Researcher: The target is a bacteriocin immunity protein from Bacillota, or possibly one domain of it: MKINDSSLKEILIKAKNQSDVVTDLKAQELIEGALEKLDKKTNVKRVIFNLKQDINMYSVAHGFKLPETLTKLQLLLDKDPDKWAGAGETLSLTNF

The starting design is a 63-residue minibinder: SDQGYLEILIFLDKQPIFMSRKALISIVKKNVKSDRVYELMVRFVLEDSEDEKGRLADEVLNN

Predicted structure:
Amino acid sequence: MKINDSSLKEILIKAKNQSDVVTDLKAQELIEGALEKLDKKTNVKRVIFNLKQDINMYSVAHGFKLPETLTKLQLLLDKDPDKWAGAGETLSLTNF
Amino acid sequence: SDQGYLEILIFLDKQPIFMSRKALISIVKKNVKSDRVYELMVRFVLEDSEDEKGRLADEVLNN
């Protein structure tokens, strides 16, 4: 895990402001839930674990159709990002 | 689409604790129509090597 609490907060704020998230109430709720936990000083590893599970549940509930921003977020939070190296160029994981 | 396959791969990688390999393969069968991609995803579910899983994932995403 290469993400600390300040960089995770910055990533989540950027993700929340993406157009595909702004128009999706459930995506907003899961991102805001993670931000609230960070504001309450919840352990970052636990916040990341719960957020990954929330995105997985969203994915299953929506037939594996995620807003692109949530897919990028999932990949940023993965412990083995090299596994998805082929996807990185297409998705531009460093930008929202 | 590539995004749809990516999302299935991420799900398969993150759910092995909660679901049997048979259950995961059943989900792939329901959601993937391409025989080639289906076979690659089944191999992904069954593979123990993280390096080989990565190669299989790349191969899926290039279809």
């Amino acid at each position: 895990m290469k993400i600390n609490d300040s960089s995770l907060k910055e990533i989540l704020i950027k993700a929340k402001n993406q157009s595909d998230v702004v128009t999706d109430l459930k995506a907003q709720e899961l991102i805001e839930g993670a931000l609230e936990k960070l504001d309450k000083k919840t352990n970052v590893k636990r916040v990341i674990f719960n957020l990954k599970q929330d995105i997985n549940m969203y994915s299953v509930a929506h037939g594996f159709k995620l807003p692109e921003t949530l897919t990028k977020l999932q990949l940023l939070l993965d412990k083995d990002p090299d596994k998805w190296a082929g996807a990185g160029e297409t998705l531009s994981l460093t930008n929202f | 689409s590539d995004q749809g396959y990516l999302e299935i791969l991420i799900f398969l990688d993150k759910q092995p604790i909660f679901m049997s390999r048979k259950a995961l393969i059943s989900i792939v069968k329901k959601n993937v129509k391409s025989d080639r991609v289906y076979e690659l995803m089944v191999r992904f579910v069954l593979e123990d090597s993280e390096d080989e899983k990565g190669r299989l994932a790349d191969e899926v995403l290039n279809n």

How does it sit on the target?

Modeller: It has no reliable placement, so I can't yet say which residues meet the target. Every structure and outcome here is computed rather than measured, with each effect drawn from a comparison of predicted interfaces.

Researcher: The first trial makes D13N in the binder's helix 1 and E50K in helix 4. Does that strengthen or weaken the complex?

Modeller: It is predicted to weaken it. Two negative charges go and a positive one arrives, but without a dependable pose I can't tie that to any contact. The start remains the working design.

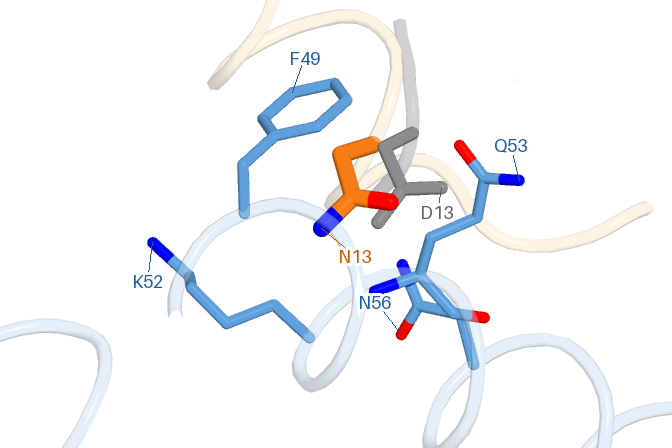
D13N near target F49, K52, Q53 and N56, with the old binder laid onto the new pose, the old side chain gray, the new one orange and target residues blue. In every panel, a dashed line is a polar contact in that particular model; the discussion ignores those that don't recur across predictions.

Researcher: Is binding preserved with F11L, in helix 1?

Modeller: No, predicted binding is reduced, so F11 stays. Leucine is still hydrophobic but lacks the broad aromatic face. Neither version is placed well enough to show whether that matters.

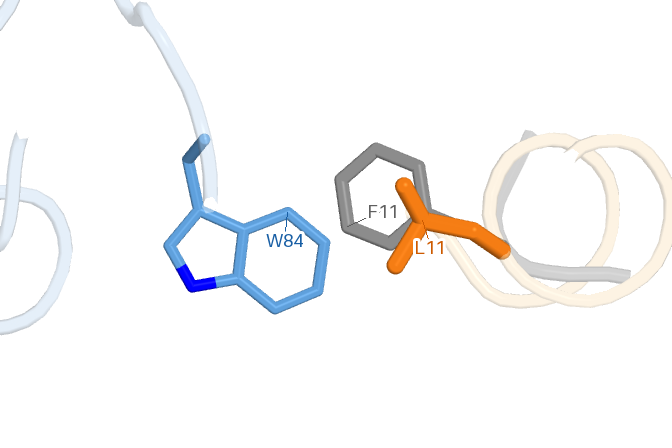
F11L near target W84, with the old binder laid onto the new pose.

Researcher: Do G4E and G54K strengthen the binder's hold?

Modeller: No, the modelled hold gets weaker, and both are dropped. Replacing glycine often steadies a helix, but these charged replacements in helices 1 and 4 leave the pose unresolved.

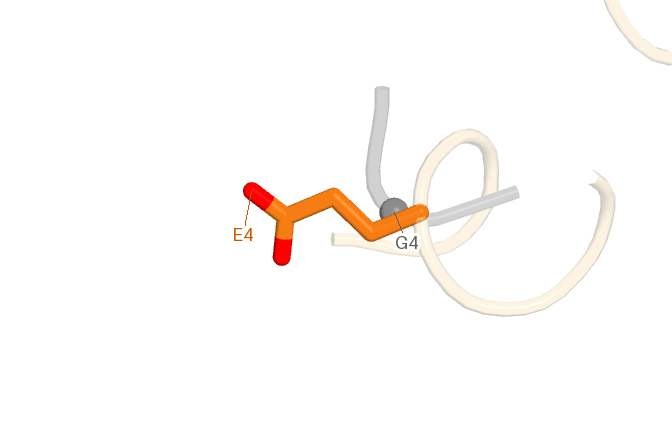
G4E, with the old binder laid onto the new pose and no target residue near enough to draw.

Researcher: Would F18Q, in the loop after helix 1, be a step backward?

Modeller: Yes, predicted binding worsens, so F18 stays. A polar amide replaces a hydrophobic ring, though there are no trustworthy contacts to explain the result.

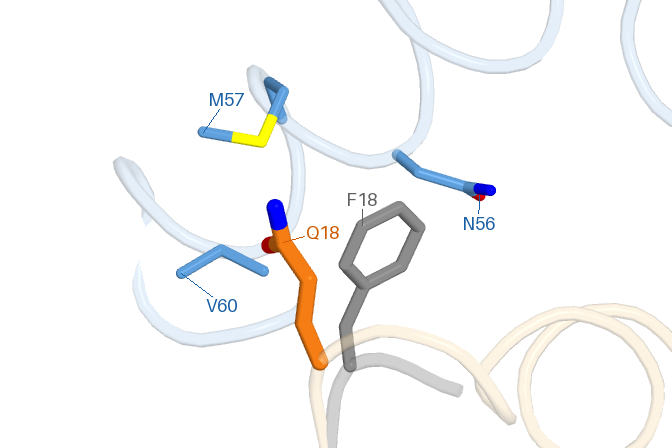
F18Q near target N56, M57 and V60, with the old binder laid onto the new pose.

Researcher: Does Q3L with G54D strengthen or weaken the complex?

Modeller: It weakens the computed complex. Helix 1 loses a hydrogen-bonding side chain and helix 4 gains an acid, with the placement still uncertain. We keep the starting sequence.

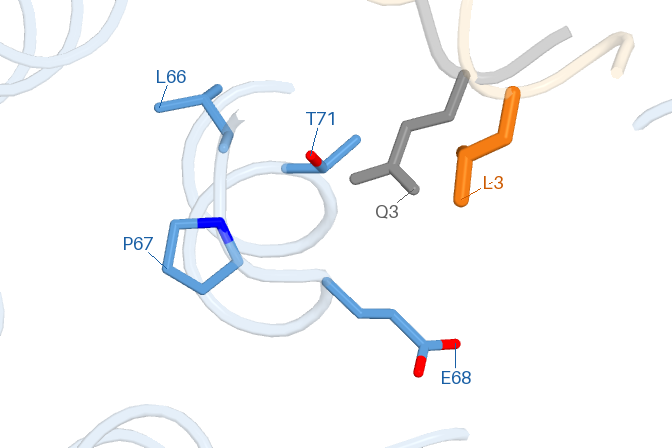
Q3L beside target L66, P67, E68 and T71.

Researcher: Is binding preserved with G4H and K14N, both in helix 1?

Modeller: Preserved and greatly improved, in the prediction, and the binder now has a well-defined pose. Its H4 hydrogen-bonds to the backbone of target G63 and rests against target F64. Its N14 lies against target N56 and hydrogen-bonds to it. A ring beside a ring and an amide beside an amide are both plausible matches, but I can't divide the credit. This becomes the working design.

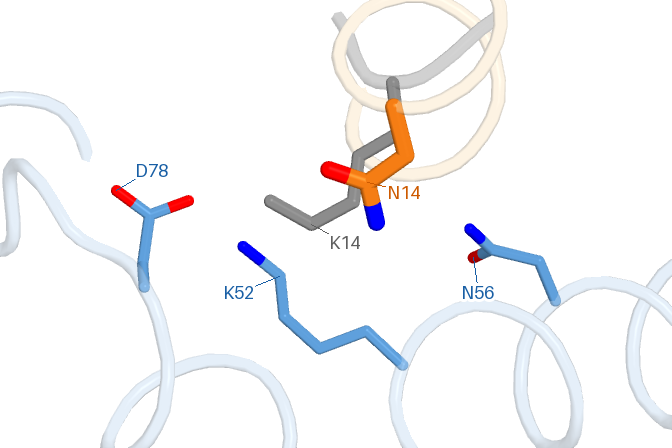
K14N with target K52, N56 and D78.

Researcher: Does Q15M, further along helix 1, strengthen the hold?

Modeller: Yes, it strengthens predicted binding and is carried forward. Binder Q15 hydrogen-bonds to target Q53, whereas M15 leans on target N56. The hydrogen bond from binder N14 to that asparagine also disappears. Methionine's flexible, nonpolar chain may gain more by packing than those bonds supply in competition with water.

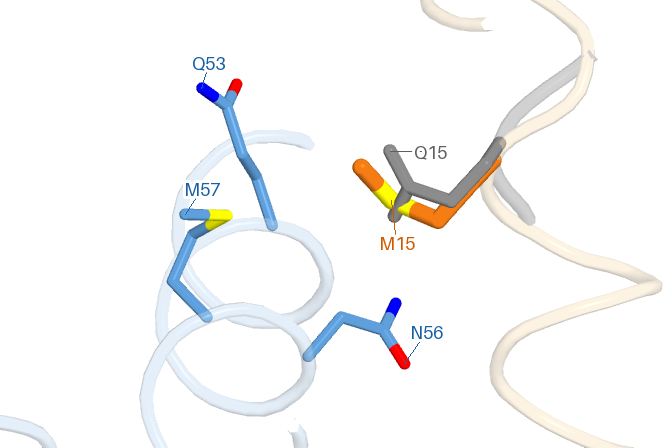
Q15M with target Q53, N56 and M57.

Researcher: Would Q3D with K53D be a step backward?

Modeller: Yes, predicted binding worsens sharply, and the pose becomes uncertain. In the working design, Q3 hydrogen-bonds to target T71 and the backbone of target L66, while K53 in helix 4 sits near the like-charged target K83. Reversing that charge looks attractive on paper, but the shorter aspartate at position 3 may fail to replace glutamine's bonds. Neither mutation is kept.

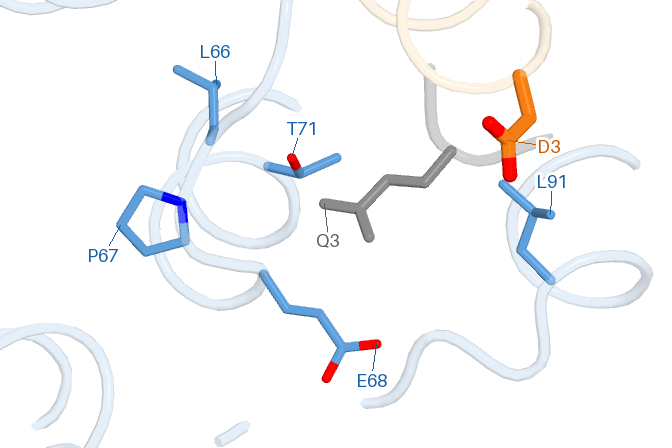
Q3D laid onto the earlier design's pose, near target L66, E68 and T71.

Researcher: On the current working design, does F11L strengthen or weaken the complex?

Modeller: It weakens the modelled complex greatly. Both side chains touch target N56, V60 and F64. Elsewhere, binder H4 loses its bond to target G63, and binder D2 gains contact with target T90. The contacts alone don't explain so large a drop, though leucine may fill the patch less fully than the ring. F11 stays.

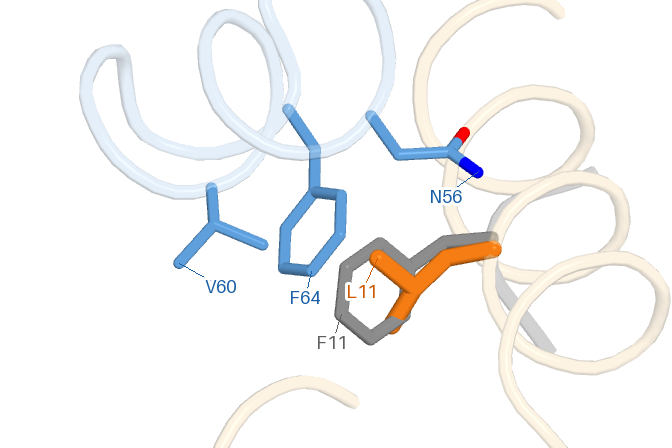
F11L against target N56, V60 and F64.

Researcher: Is binding preserved with H4F and E7D, both in helix 1?

Modeller: It is predicted to be preserved and improved. Binder F4 gives up histidine's bond to target G63 but still lies against target F64. The shorter D7 leaves F64, keeps its contact with target L66 and its hydrogen bond to target T71, and now also packs against that threonine.

Binder L6 gains contact with target T71, binder I10 meets target L75, and binder N14 recovers its bond to target N56. That suggests a closer seating of helix 1, though neither mutation is isolated. Both enter the working design.

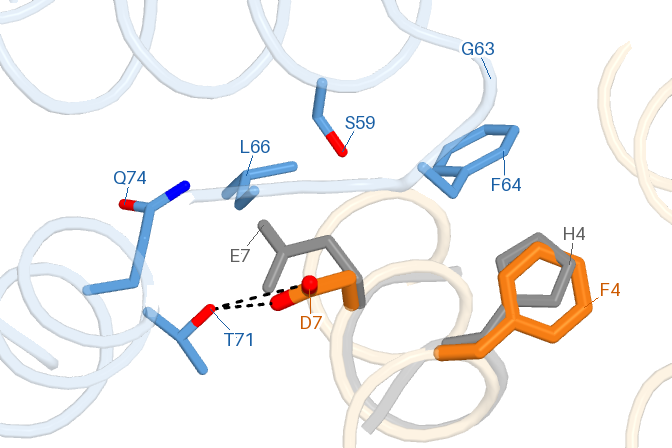
E7D and H4F with target G63, F64, L66 and T71.

Researcher: Do Q3L and D7Q strengthen the hold?

Modeller: No, computed binding gets weaker. Binder L3 touches target E68 and L91 but cannot make glutamine's hydrogen bonds to target L66 and T71. Binder Q7 keeps its bond to T71 and reaches target F64, much as the similarly long glutamate does. Either the lost bonds or the added length could be responsible, and both mutations are set aside.

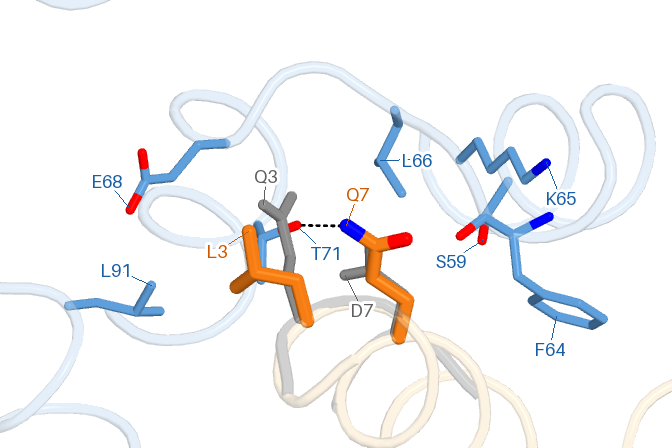
D7Q and Q3L with target F64, L66, E68, T71 and L91.

Researcher: Would Q3D with I10S be a step backward?

Modeller: Yes, a large one in predicted binding, with no reliable pose left. Binder I10, in the middle of helix 1, nestles against target Q74, L75 and W84. A small polar serine probably covers that largely hydrophobic patch poorly, but Q3's hydrogen bonds are at risk too. The working design is unchanged.

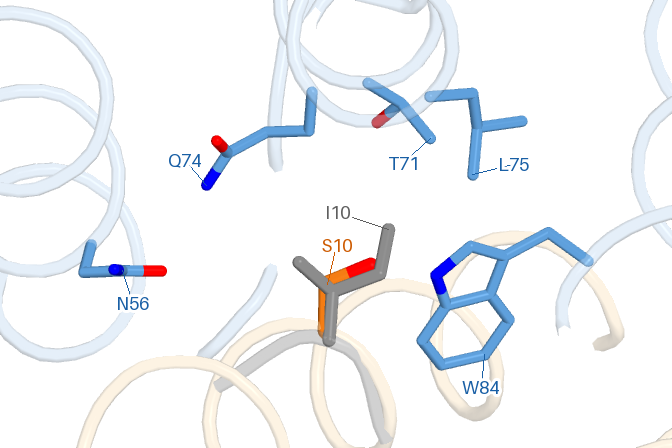
I10S laid onto the earlier design's pose, near target Q74, L75 and W84.

Researcher: Do L6H in helix 1 and N31I in helix 2 strengthen or weaken the complex?

Modeller: They are predicted to weaken it severely, and the variant can't be placed with confidence. Binder L6 sits among target T71, L75, W84 and L91, while binder N31 touches target F64. The more polar histidine may suit leucine's greasy surroundings badly, although N31I could contribute. Neither is kept.

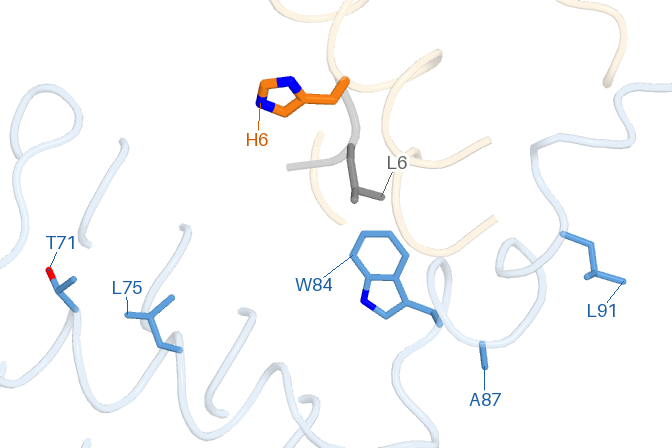
L6H among target T71, L75, W84, A87 and L91.

Researcher: Is binding preserved with Q3F and I10D?

Modeller: No, modelled binding is greatly reduced and the pose is unresolved. Phenylalanine cannot reproduce Q3's bonds to target L66 and T71. Aspartate would bring a charge against target L75 and W84, where shedding its water is probably costly. Binder Q3 and I10 stay.

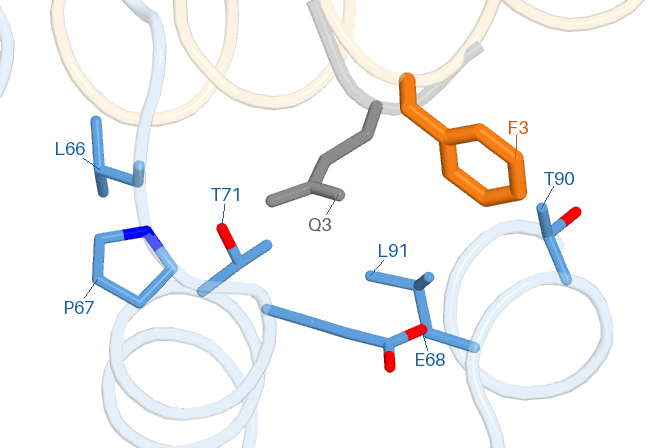
Q3F laid onto the earlier design's pose, near target L66, E68, T71 and L91.

Researcher: Do D13I and N31Q strengthen the hold?

Modeller: No, the predicted hold is weaker. Binder D13 forms a salt bridge with target K83 and touches target W84, though it lies near the like-charged target D78. I13 touches K83 and W84 without the bridge, and binder Q31 still meets target F64.

Binder N14 also loses its bond to target N56, binder F18 leaves target F49, and binder K53 is no longer close to target K83. The lost attractions seem to outweigh the relief from repulsion, so we keep D13 and N31.

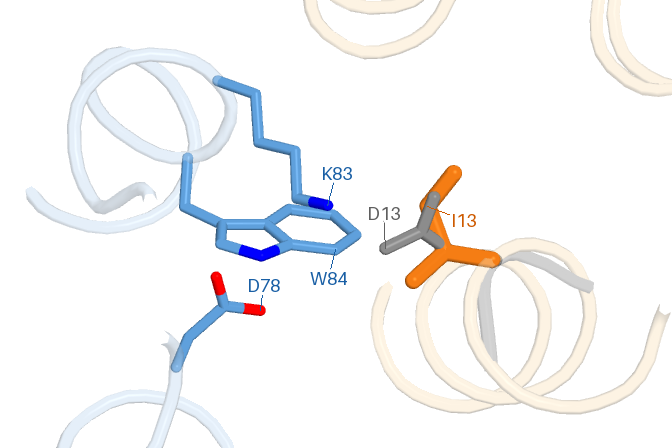
D13I with target D78, K83 and W84.

Researcher: Would D13E with K53Y be a step backward?

Modeller: Yes, computed binding worsens greatly, and the pair is dropped. Glutamate keeps the charge that pairs with target K83, and tyrosine removes a positive charge near it, yet no dependable pose remains. Extra length or bulk may be the trouble, but the contacts can't settle it.

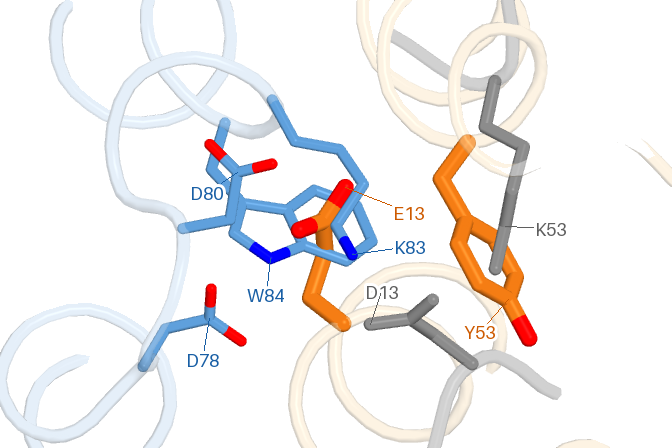
D13E and K53Y laid onto the earlier design's pose, near target D78, D80, K83 and W84.

Researcher: Does F4W with K53H strengthen or weaken the complex?

Modeller: It weakens the predicted complex sharply and leaves its arrangement uncertain. Tryptophan may be too large where binder F4 meets target F64, or histidine may fit poorly near target K83. The two effects can't be separated, and neither mutation is carried forward.

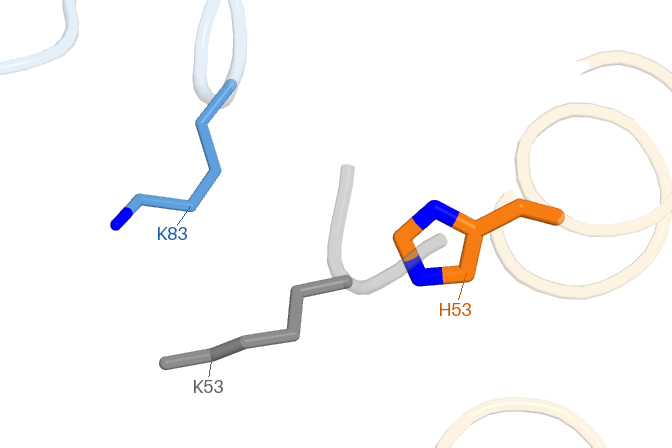
K53H laid onto the earlier design's pose, beside target K83.

Researcher: Is binding preserved with N31V and D58T?

Modeller: No, it is expected to be much reduced, with no clear pose. Binder N31 lies against target F64, while D58 in helix 4 only grazes target G86. Those modest contacts explain little. Both replacements branch close to the backbone, which might strain their helices. The working design stands.

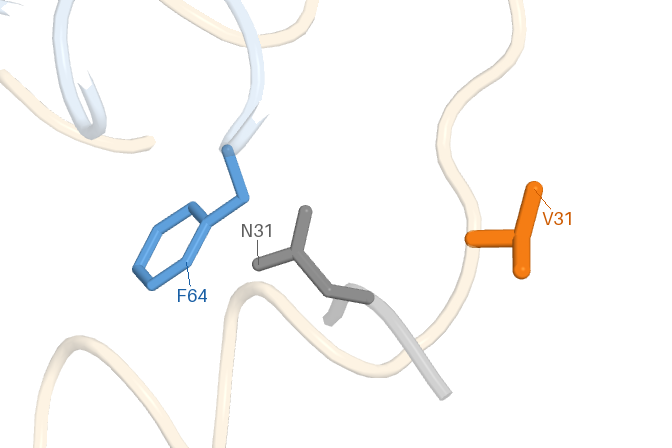
N31V beside target F64.

Researcher: Do F4Y and F18M strengthen the hold?

Modeller: No, predicted binding gets weaker. Binder Y4 still rests on target F64. In the binder's loop, F18 touches target F49 and Q53, whereas M18 finds no consistent partner. Losing that aromatic contact is a plausible cause, though tyrosine's hydroxyl may also cost something. Neither is kept.

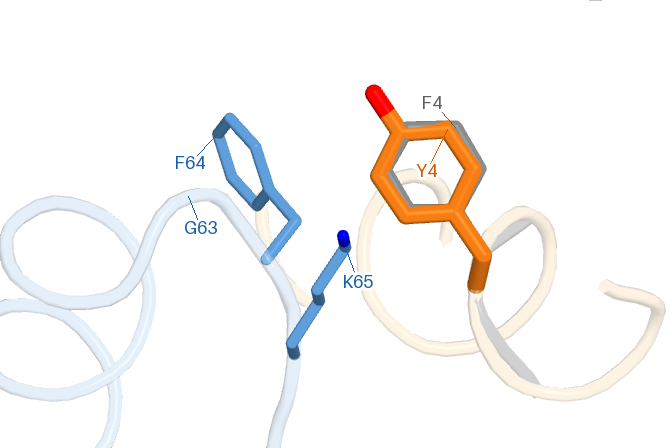
F4Y with target G63, F64 and K65.

Researcher: Which design ranks best overall?

Modeller: The one carrying G4F, E7D, K14N and Q15M relative to the start. Its predicted binding is far better, and its interface is modelled with confidence. Its sequence is: SDQFYLDILIFLDNMPIFMSRKALISIVKKNVKSDRVYELMVRFVLEDSEDEKGRLADEVLNN

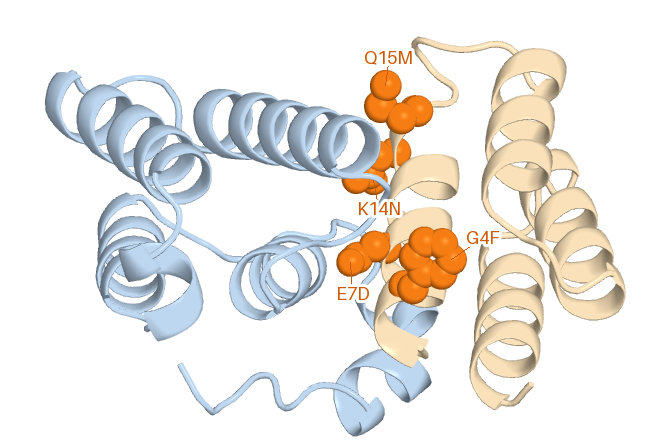
The whole final complex, with the target pale blue, the binder pale orange and the side chains that differ from the start as orange spheres.

Researcher: What does this target want from a binder?

Modeller: The predictions favor an interface carried by helix 1, with hydrophobic side chains covering two patches. Around target F64 sit binder F4, I8 and F11, supported by I27 and N31 from helix 2. Around target L75 and W84 sit binder L6 and I10, with L9, F44 and A57 also meeting the tryptophan. Beyond the helix, binder I17 and F18 cover target F49. The clearest evidence comes from single mutations, which favor phenylalanine over leucine at 11, methionine over glutamine at 15 and phenylalanine over glutamine at 18.

The favored polar residues are glutamine at 3 for target T71 and the L66 backbone, aspartate at 7 for T71, asparagine at 14 for target N56, and aspartate at 13 for target K83.

The predictions argue against polar or charged residues at 6 and 10, rings larger than phenylalanine at 4, and replacing Q3, D13 or N31. Those cautions rest on paired mutations, so individual blame is uncertain. Removing an apparent repulsion is no guarantee either: binder K53 sits near target K83, yet every pair that replaces it is predicted to bind far worse.